A nanobody against an MmcQ/YjbR family protein, swap by swap

An isoleucine in a proline-rich loop is the most distinctive residue of this site, offering a hydrophobic anchor beside a helix lined with glutamates. The target is an MmcQ/YjbR family DNA-binding protein from Micromonosporaceae, possibly just one domain of it, and the binder is a nanobody. All structures here were computed, and every change in binding was predicted rather than measured.

Target sequence: MTAPGDVPPEVLDRLRPICLGLPETYEEPAWVGTRWRIRKRTIAHVLTVDPDRQPVHARAAAVGQPACLLTFRSPLDEIAGLLATGHPFYKPDWSPNVMGMVLDANTDWEEVGELLTESYCVMAPKRLAARVIPPAPPIG

Starting nanobody: QVQLQESGGGLVQAGGSLRLSCVASGRTFTSLVPVWFRQAPGKERKFVAAILRRLRLLAESVKGRFTISRDNAKNTVHLQMNSLKPEDTAVYYCHSFRLFKKDEYWGKGTQVTVSS

Modelled complex:
């Protein structure tokens, strides 16, 4: 099991507010890297991949040197569009609804927030997913 | 700034259909989460539907009857309302917000009246 410190601290600083801001999510170490879950279902997993040590992840992401990768869940009808974008997106082959994304200095963290919120809503019970929408303010 | 304009409301018989539209002016809709709320007389505004990037969220009371969609090229979101019931009578508000930010915008609303 890789300790959370293997993922760059600045990446964790970006991911934690997004993931832990979602209702009832929790963070835990994964076999490699760090994952966030709702009701024992994973919504996001970040890891640093070394092509010499994790060649399956490296090939899936088409990376030839150490890279930080984020995997998450997508609605099935979004996956083709993400793949058509190309970099930074890639398709891991171990689950139909899993997507991958290479994280680097150019990462659009607003887009990551949108994707991870969607991942949460795919995996969470319906009542919790609805809480992503802020309540309307009272009529003044 | 962003302004939202609803259209497509009106009077319809129970069992009928209406299609509401909300057009955003002055910017792309892709960075905002579109939401429909509705407000019956004397009640608080209640959530009806939202669309994240592709995932649709619907209130339990409208599942199977309402569909939300977006057209990013036209900065428009739609609410297709089928099998309308008198309890759907309300002012329907287009709303949009940005995840993890305080930006939010409201339209002025469009009346939907469903007669029995």
């Amino acid at each position: 099991m890789t300790a959370p410190g293997d993922v760059p601290p600045e990446v964790l600083d970006r991911l934690r507010p997004i993931c832990l801001g979602l209702p009832e999510t929790y963070e835990e170490p994964a076999w490699v890297g760090t994952r966030w879950r709702i009701r024992k279902r994973t919504i996001a997993h970040v890891l640093t991949v070394d092509p010499d040590r994790q060649p399956v992840h490296a090939r899936a992401a088409a990376v030839g040197q150490p890279a930080c990768l984020l995997t998450f869940r997508s609605p099935l009808d979004e996956i083709a569009g993400l793949l058509a974008t190309g970099h930074p997106f890639y398709k891991p082959d171990w689950s139909p609804n899993v997507m991958g994304m290479v994280l680097d200095a150019n990462t659009d963290w607003e887009e990551v927030g949108e994707l991870l919120t969607e991942s949460y809503c795919v995996m969470a019970p319906k009542r919790l997913a609805a809480r992503v929408i802020p309540p309307a303010p009272p009529i003044g | 700034q962003v302004q939202l304009q609803e259209s497509g409301g009106g009077l319809v018989q129970a069992g009928g259909s209406l299609r509401l539209s909300c057009v955003a002016s002055g910017r792309t809709f892709t960075s905002l989460v579109p939401v429909w709320f509705r407000q019956a007389p004397g009640k608080e505004r209640k959530f009806v539907a939202a669309i994240l990037r592709r995932l649709r969220l619907l209130a339990e009371s409208v599942k199977g009857r309402f569909t939300i969609s977006r057209d990013n090229a036209k900065n428009t979101v739609h609410l297709q309302m089928n099998s309308l019931k008198p309890e759907d009578t309300a002012v329907y508000y287009c709303h949009s917000f940005r995840l993890f930010k305080k930006d939010e915008y409201w339209g002025k609303g469009t009346q939907v009246t469903v007669s029995s």

Numbering runs sequentially along each chain, without an antibody scheme. In the starting model, the binder's V35, F47, A50, L57 and F97 surrounded that isoleucine, the target's I133. The binder's CDR2 and CDR3 loops met the acidic helix, which includes E110, E114 and E118, while its framework residues F37, Q39, R45 and W106 covered the target's tail around A136, P137 and I139. Each trial was compared with the baseline, meaning the best design up to that point, and every swap was made in the binder.

The first trial, L52H, changed a CDR2 leucine that rested against the target's T117 and E118. The predicted effect was strongly negative. The variant could not be placed on the target with confidence, so there were no new contacts to read. A rigid, polar ring may fit poorly where leucine covered the nonpolar parts of those side chains.

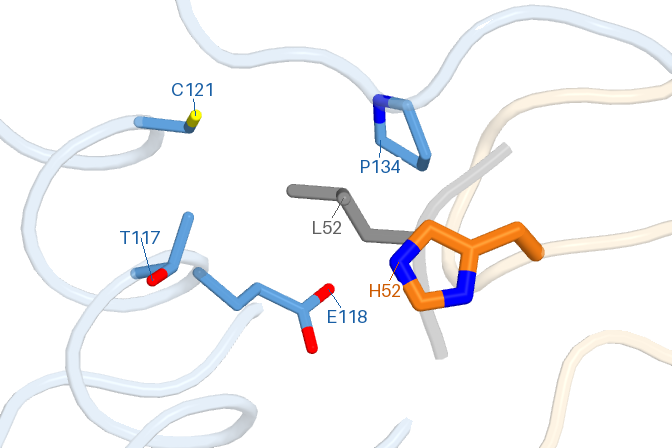
L52H near the target's T117, E118, C121 and P134, with the old side chain in gray, the new one in orange and target residues in blue. Only one of the repeated predictions is pictured each time, with dashes for its possible hydrogen bonds; the text goes by what most predictions agree on, which may be fewer bonds.

In CDR3, F97Y added a hydroxyl to a ring that lay against the target's I133 and P134. It came out far behind in the prediction. The tyrosine kept P134 and made a hydrogen bond to the backbone of the target's V132, but lost its packing on I133. The new bond probably could not pay for the loss of that hydrophobic contact.

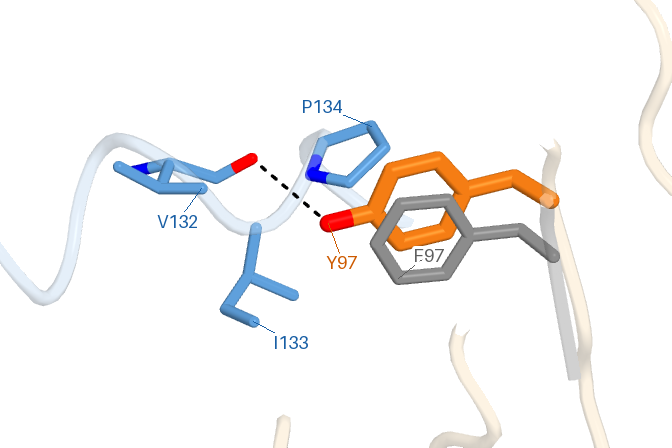
F97Y with the target's V132, I133 and P134.

L52R returned to the leucine against the target's T117 and E118, this time with a positive charge. The swap was predicted to be very harmful, and no reliable pose emerged. Although glutamates were close by, this position may be too enclosed for a long, charged side chain that prefers to stay hydrated.

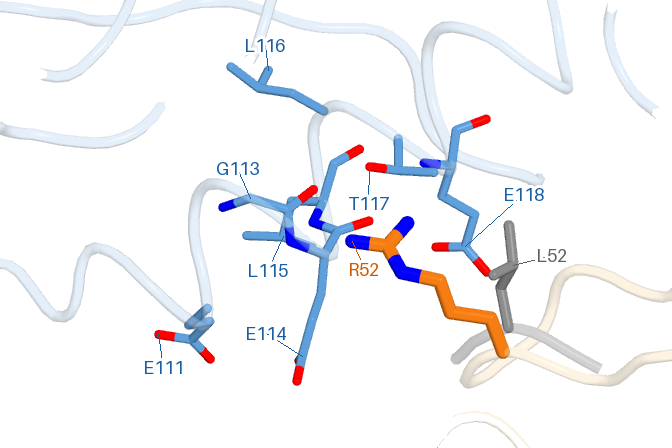
L52R, laid onto the baseline's pose, with the target's E114, T117 and E118 among the residues drawn.

Next door in CDR2, R53K replaced an arginine that formed salt bridges with the target's E78, E111 and E114 and packed against E114, L115 and E118. The prediction put it far behind, with no trustworthy placement. Lysine keeps the charge, so charge alone seemed insufficient. Arginine's broad, flat guanidinium group can hydrogen-bond to several carboxylates at once, which lysine's shorter reach and compact tip would struggle to match.

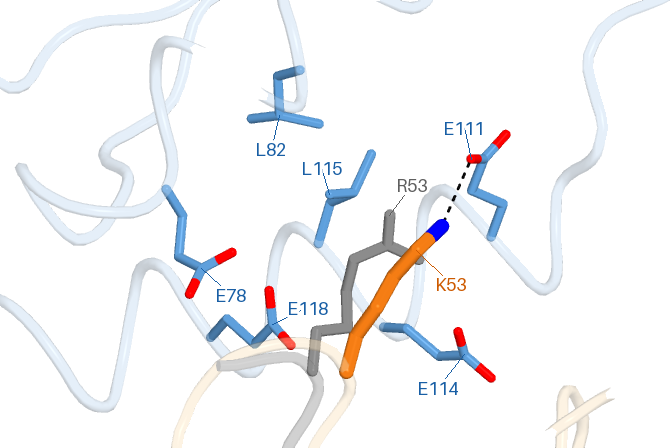
R53K with the target's E78, E111, E114, L115 and E118.

L58Y altered a CDR2 leucine that had no consistent contact with the target. The swap was predicted to be harmless, though no help either. Tyrosine made no lasting contact of its own, which probably explains the tie, and the baseline kept its leucine.

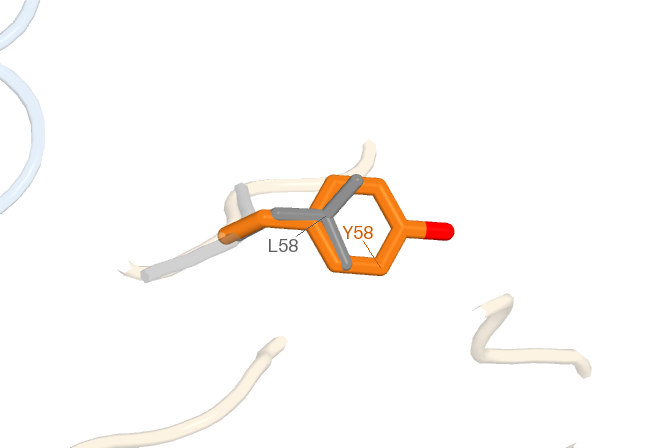
L58Y, with no target residue near enough to be drawn.

With L52K, a flexible lysine took the place of the leucine against the target's T117 and E118. The predicted effect was heavily negative, and the binding pose was left uncertain. Histidine, arginine and lysine differ in shape but are all polar, so their shared result suggests that this position needs nonpolar packing despite its acidic surroundings.

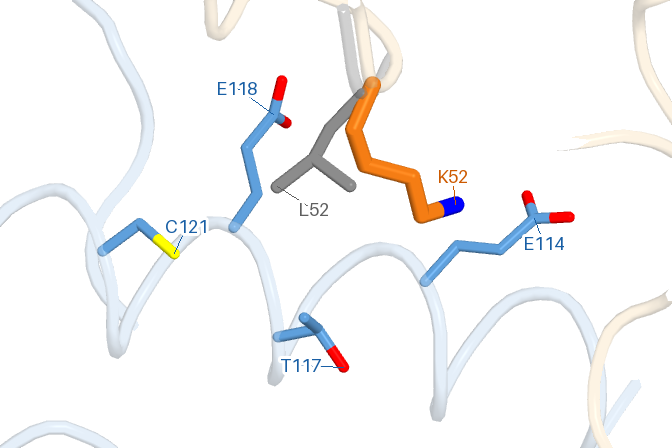
L52K, laid onto the baseline's pose, with the target's E114, T117, E118 and C121.

F100V shrank a CDR3 phenylalanine that sat against the target's I18 and G113. It came out ahead in the prediction and became the baseline. Valine kept I18 and packed on the target's E110, and the binder's L99, V100 and K101 all gained backbone hydrogen bonds to that glutamate. In exchange, the binder lost R98's salt bridge to E110, L55's backbone bond to E118 and L99's contact with T117. The smaller side chain probably let the loop settle so that its backbone could gather around E110.

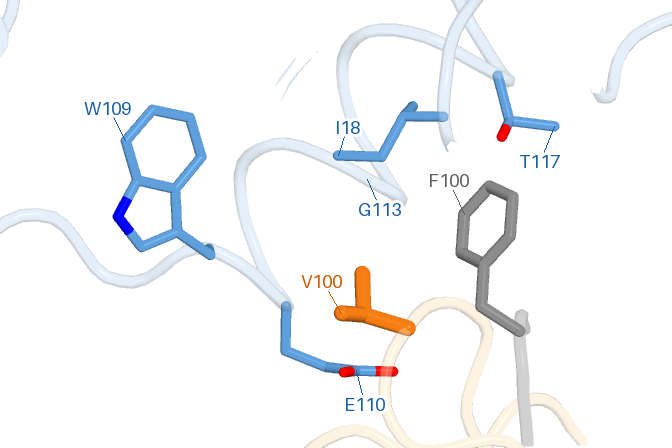
F100V with the target's I18, W109, E110, G113 and T117.

R54A trimmed a CDR2 arginine that, in the new baseline, packed on the target's E78 and made a backbone hydrogen bond to E118. The predicted effect was positive, and the swap was carried forward alongside F100V. Alanine kept these contacts and added packing on the target's P75. The arginine's starting salt bridge with the target's D77 was already absent before this trial, so the long side chain may have been contributing little, while a methyl group could tuck against the proline.

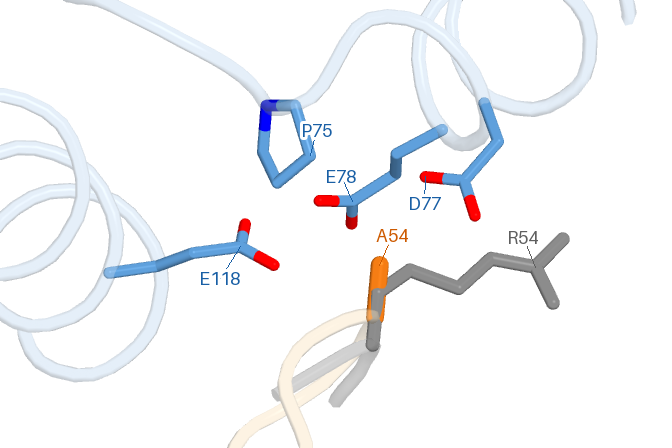
R54A with the target's P75, D77, E78 and E118.

R98E reversed the charge of a CDR3 arginine that now packed against the target's E110 without a salt bridge. This was predicted to be severely harmful, and the variant found no dependable pose. A likely cause is repulsion between the new carboxylate and the acidic helix. The charge of a residue can matter even when it has no salt bridge to lose.

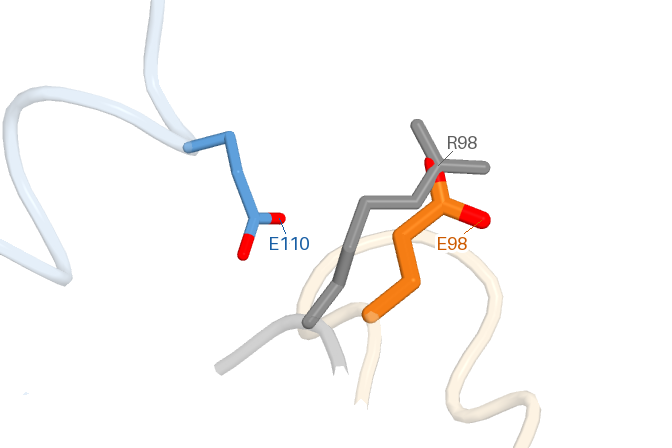
R98E, laid onto the baseline's pose, with the target's E110.

R53P put proline in place of the arginine that by then bridged the target's E78, E114 and E118 and lay against L115. It fell far behind in the prediction, and its position on the target was unresolved. Proline offers neither charge nor reach to those glutamates, and its ring may also have strained the loop's backbone.

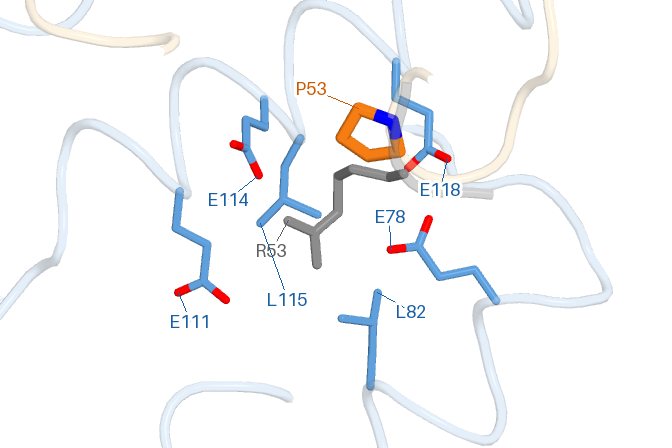
R53P, laid onto the baseline's pose, with the target's E78, E114, L115 and E118.

In CDR1, S31R lengthened a serine that only grazed the target's E114. The predicted effect was neutral, and the swap was not kept. The arginine formed salt bridges with the target's D108, E110 and E114, and CDR2 gained backbone bonds to E118 and packing on C121. Other packing disappeared, including the binder's L52 on T117, R53 on E118 and F37 on P135. Gains and losses may have cancelled, and salt bridges at an exposed edge often yield little because water competes for the charges.

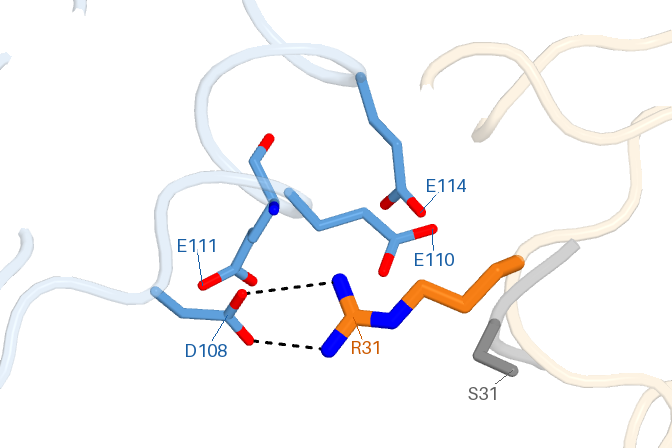
S31R with the target's D108, E110, E111 and E114.

F97R brought a charge to the phenylalanine's site against the target's I133 and P134. The predicted effect was sharply negative, with no convincing pose. Taken with the tyrosine result, this suggests that the hydrophobic cluster around I133 tolerates polar groups poorly at this position.

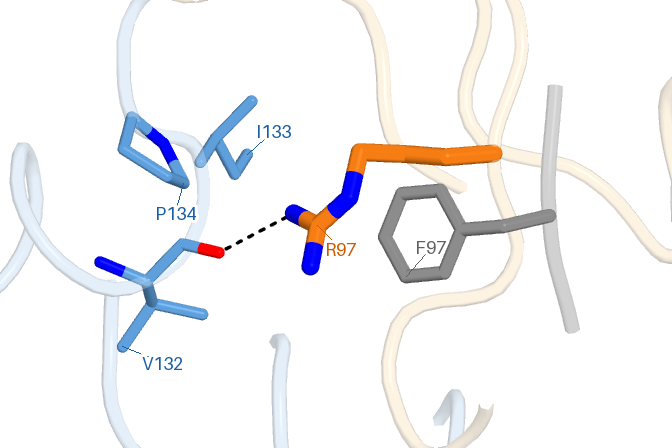
F97R with the target's V132, I133 and P134.

K101S shortened a CDR3 lysine whose contact was a backbone hydrogen bond to the target's E110. It came out level in the prediction, leaving the baseline unchanged. Serine preserved the backbone bond and added a side-chain bond to the same glutamate. The backbone seems to do the main work here, and the extra bond may simply have offset the loss of a positive charge.

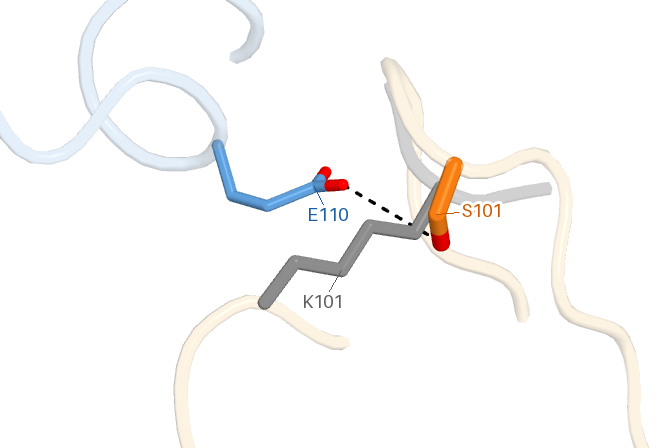
K101S with the target's E110.

L99I moved the branch point of a CDR3 leucine that packed on the target's E114 and T117 and bonded to E110 through its backbone. The swap was predicted to be helpful and joined F100V and R54A in the baseline. Isoleucine retained those contacts and also lay against the target's G113. Glycine leaves a shallow hollow on a helix, and a side chain that branches nearer its own backbone probably filled it more closely.

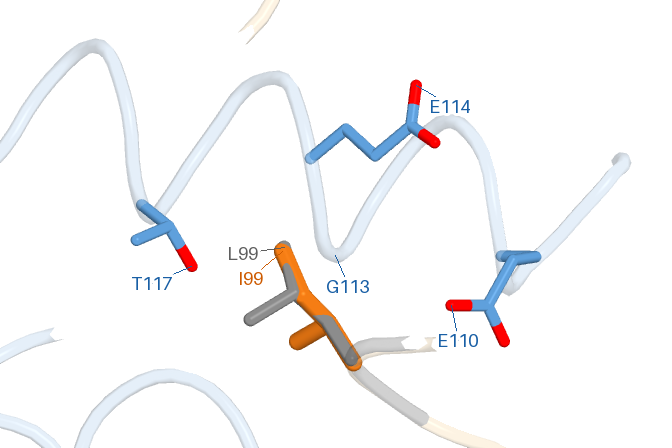
L99I with the target's E110, G113, E114 and T117.

V100H placed a ring where valine touched the target's I18 and E110 and made a backbone bond to E110. In the prediction it landed far behind. Histidine held only I18, and the binder's I99 also lost its backbone bond to E110. The binder's R98 regained its salt bridge there, but R45 lost its hydrogen bond to the target's P137, and K63 came near the like charge of the target's K126. Both phenylalanine and histidine lacked the backbone bond that valine allowed, suggesting that a ring here keeps the loop from seating.

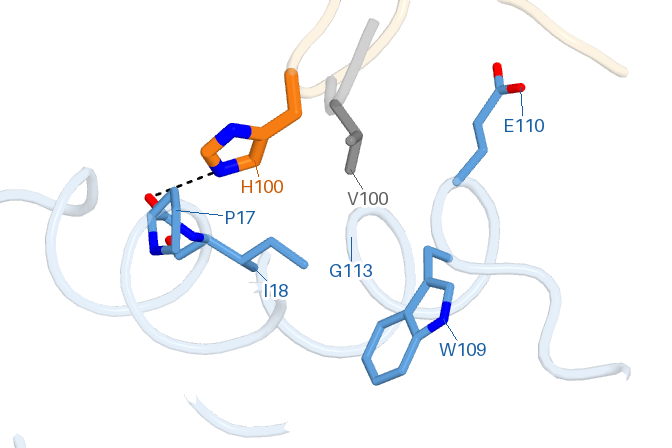
V100H with the target's P17, I18, W109, E110 and G113.

R53N offered a short, neutral amide in place of the arginine bridging the target's E78, E114 and E118. It was predicted to be highly harmful and yielded no credible pose. Asparagine can donate hydrogen bonds, but probably could not span the glutamates. With lysine and proline also far behind, the position appeared to need arginine's charge, length and shape together.

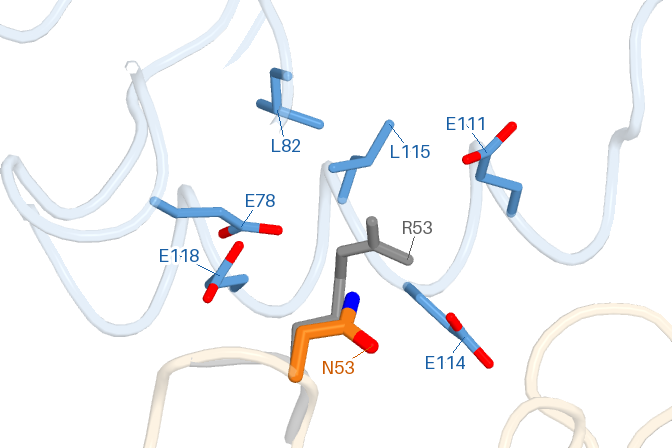
R53N, laid onto the baseline's pose, with the target's E78, E114, L115 and E118.

The best design overall was R54A/L99I/V100-bearing, that is, the starting nanobody with R54A/L99I/F100V. It came out far ahead of the start in the prediction, and its interface was modelled with confidence.

Final nanobody: QVQLQESGGGLVQAGGSLRLSCVASGRTFTSLVPVWFRQAPGKERKFVAAILRALRLLAESVKGRFTISRDNAKNTVHLQMNSLKPEDTAVYYCHSFRIVKKDEYWGKGTQVTVSS

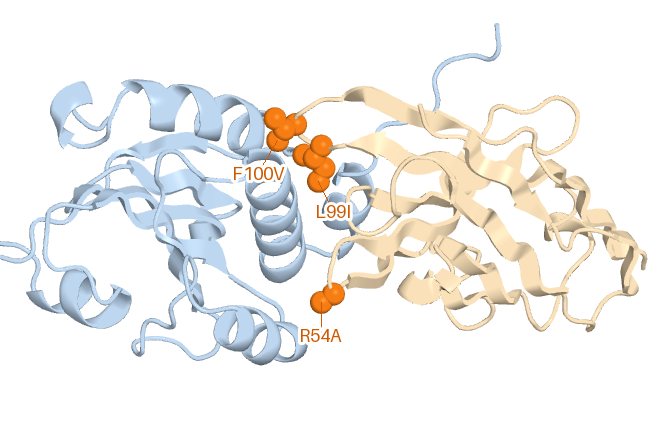
The final complex, with the target in pale blue, the binder in pale orange and the side chains that differ from the start as orange spheres.

For this target, the predictions favor a hydrophobic cradle around its I133, with phenylalanine at binder position 97. The binder's V35, F47, A50 and L57 completed that cradle, and F37, R45 and W106 covered the tail, although none of these was varied. Along the target's helix, the predictions favor leucine at binder position 52 against T117 and E118, arginine at 53 among E78, E114 and E118, and a small alanine at 54 beside P75. In CDR3 they favor isoleucine at 99 over the target's G113 and valine at 100 against its I18, with the backbone of binder residues 99 to 101 bonding to E110.

They argue against polar or charged side chains at binder positions 52 and 97, replacing the arginine at 53, an acid at 98 and a ring at 100. The swaps tried at 31, 58 and 101 made little predicted difference. Acidic as this surface is, the predicted gains came from compact nonpolar side chains that fitted it closely, while added positive charge brought none.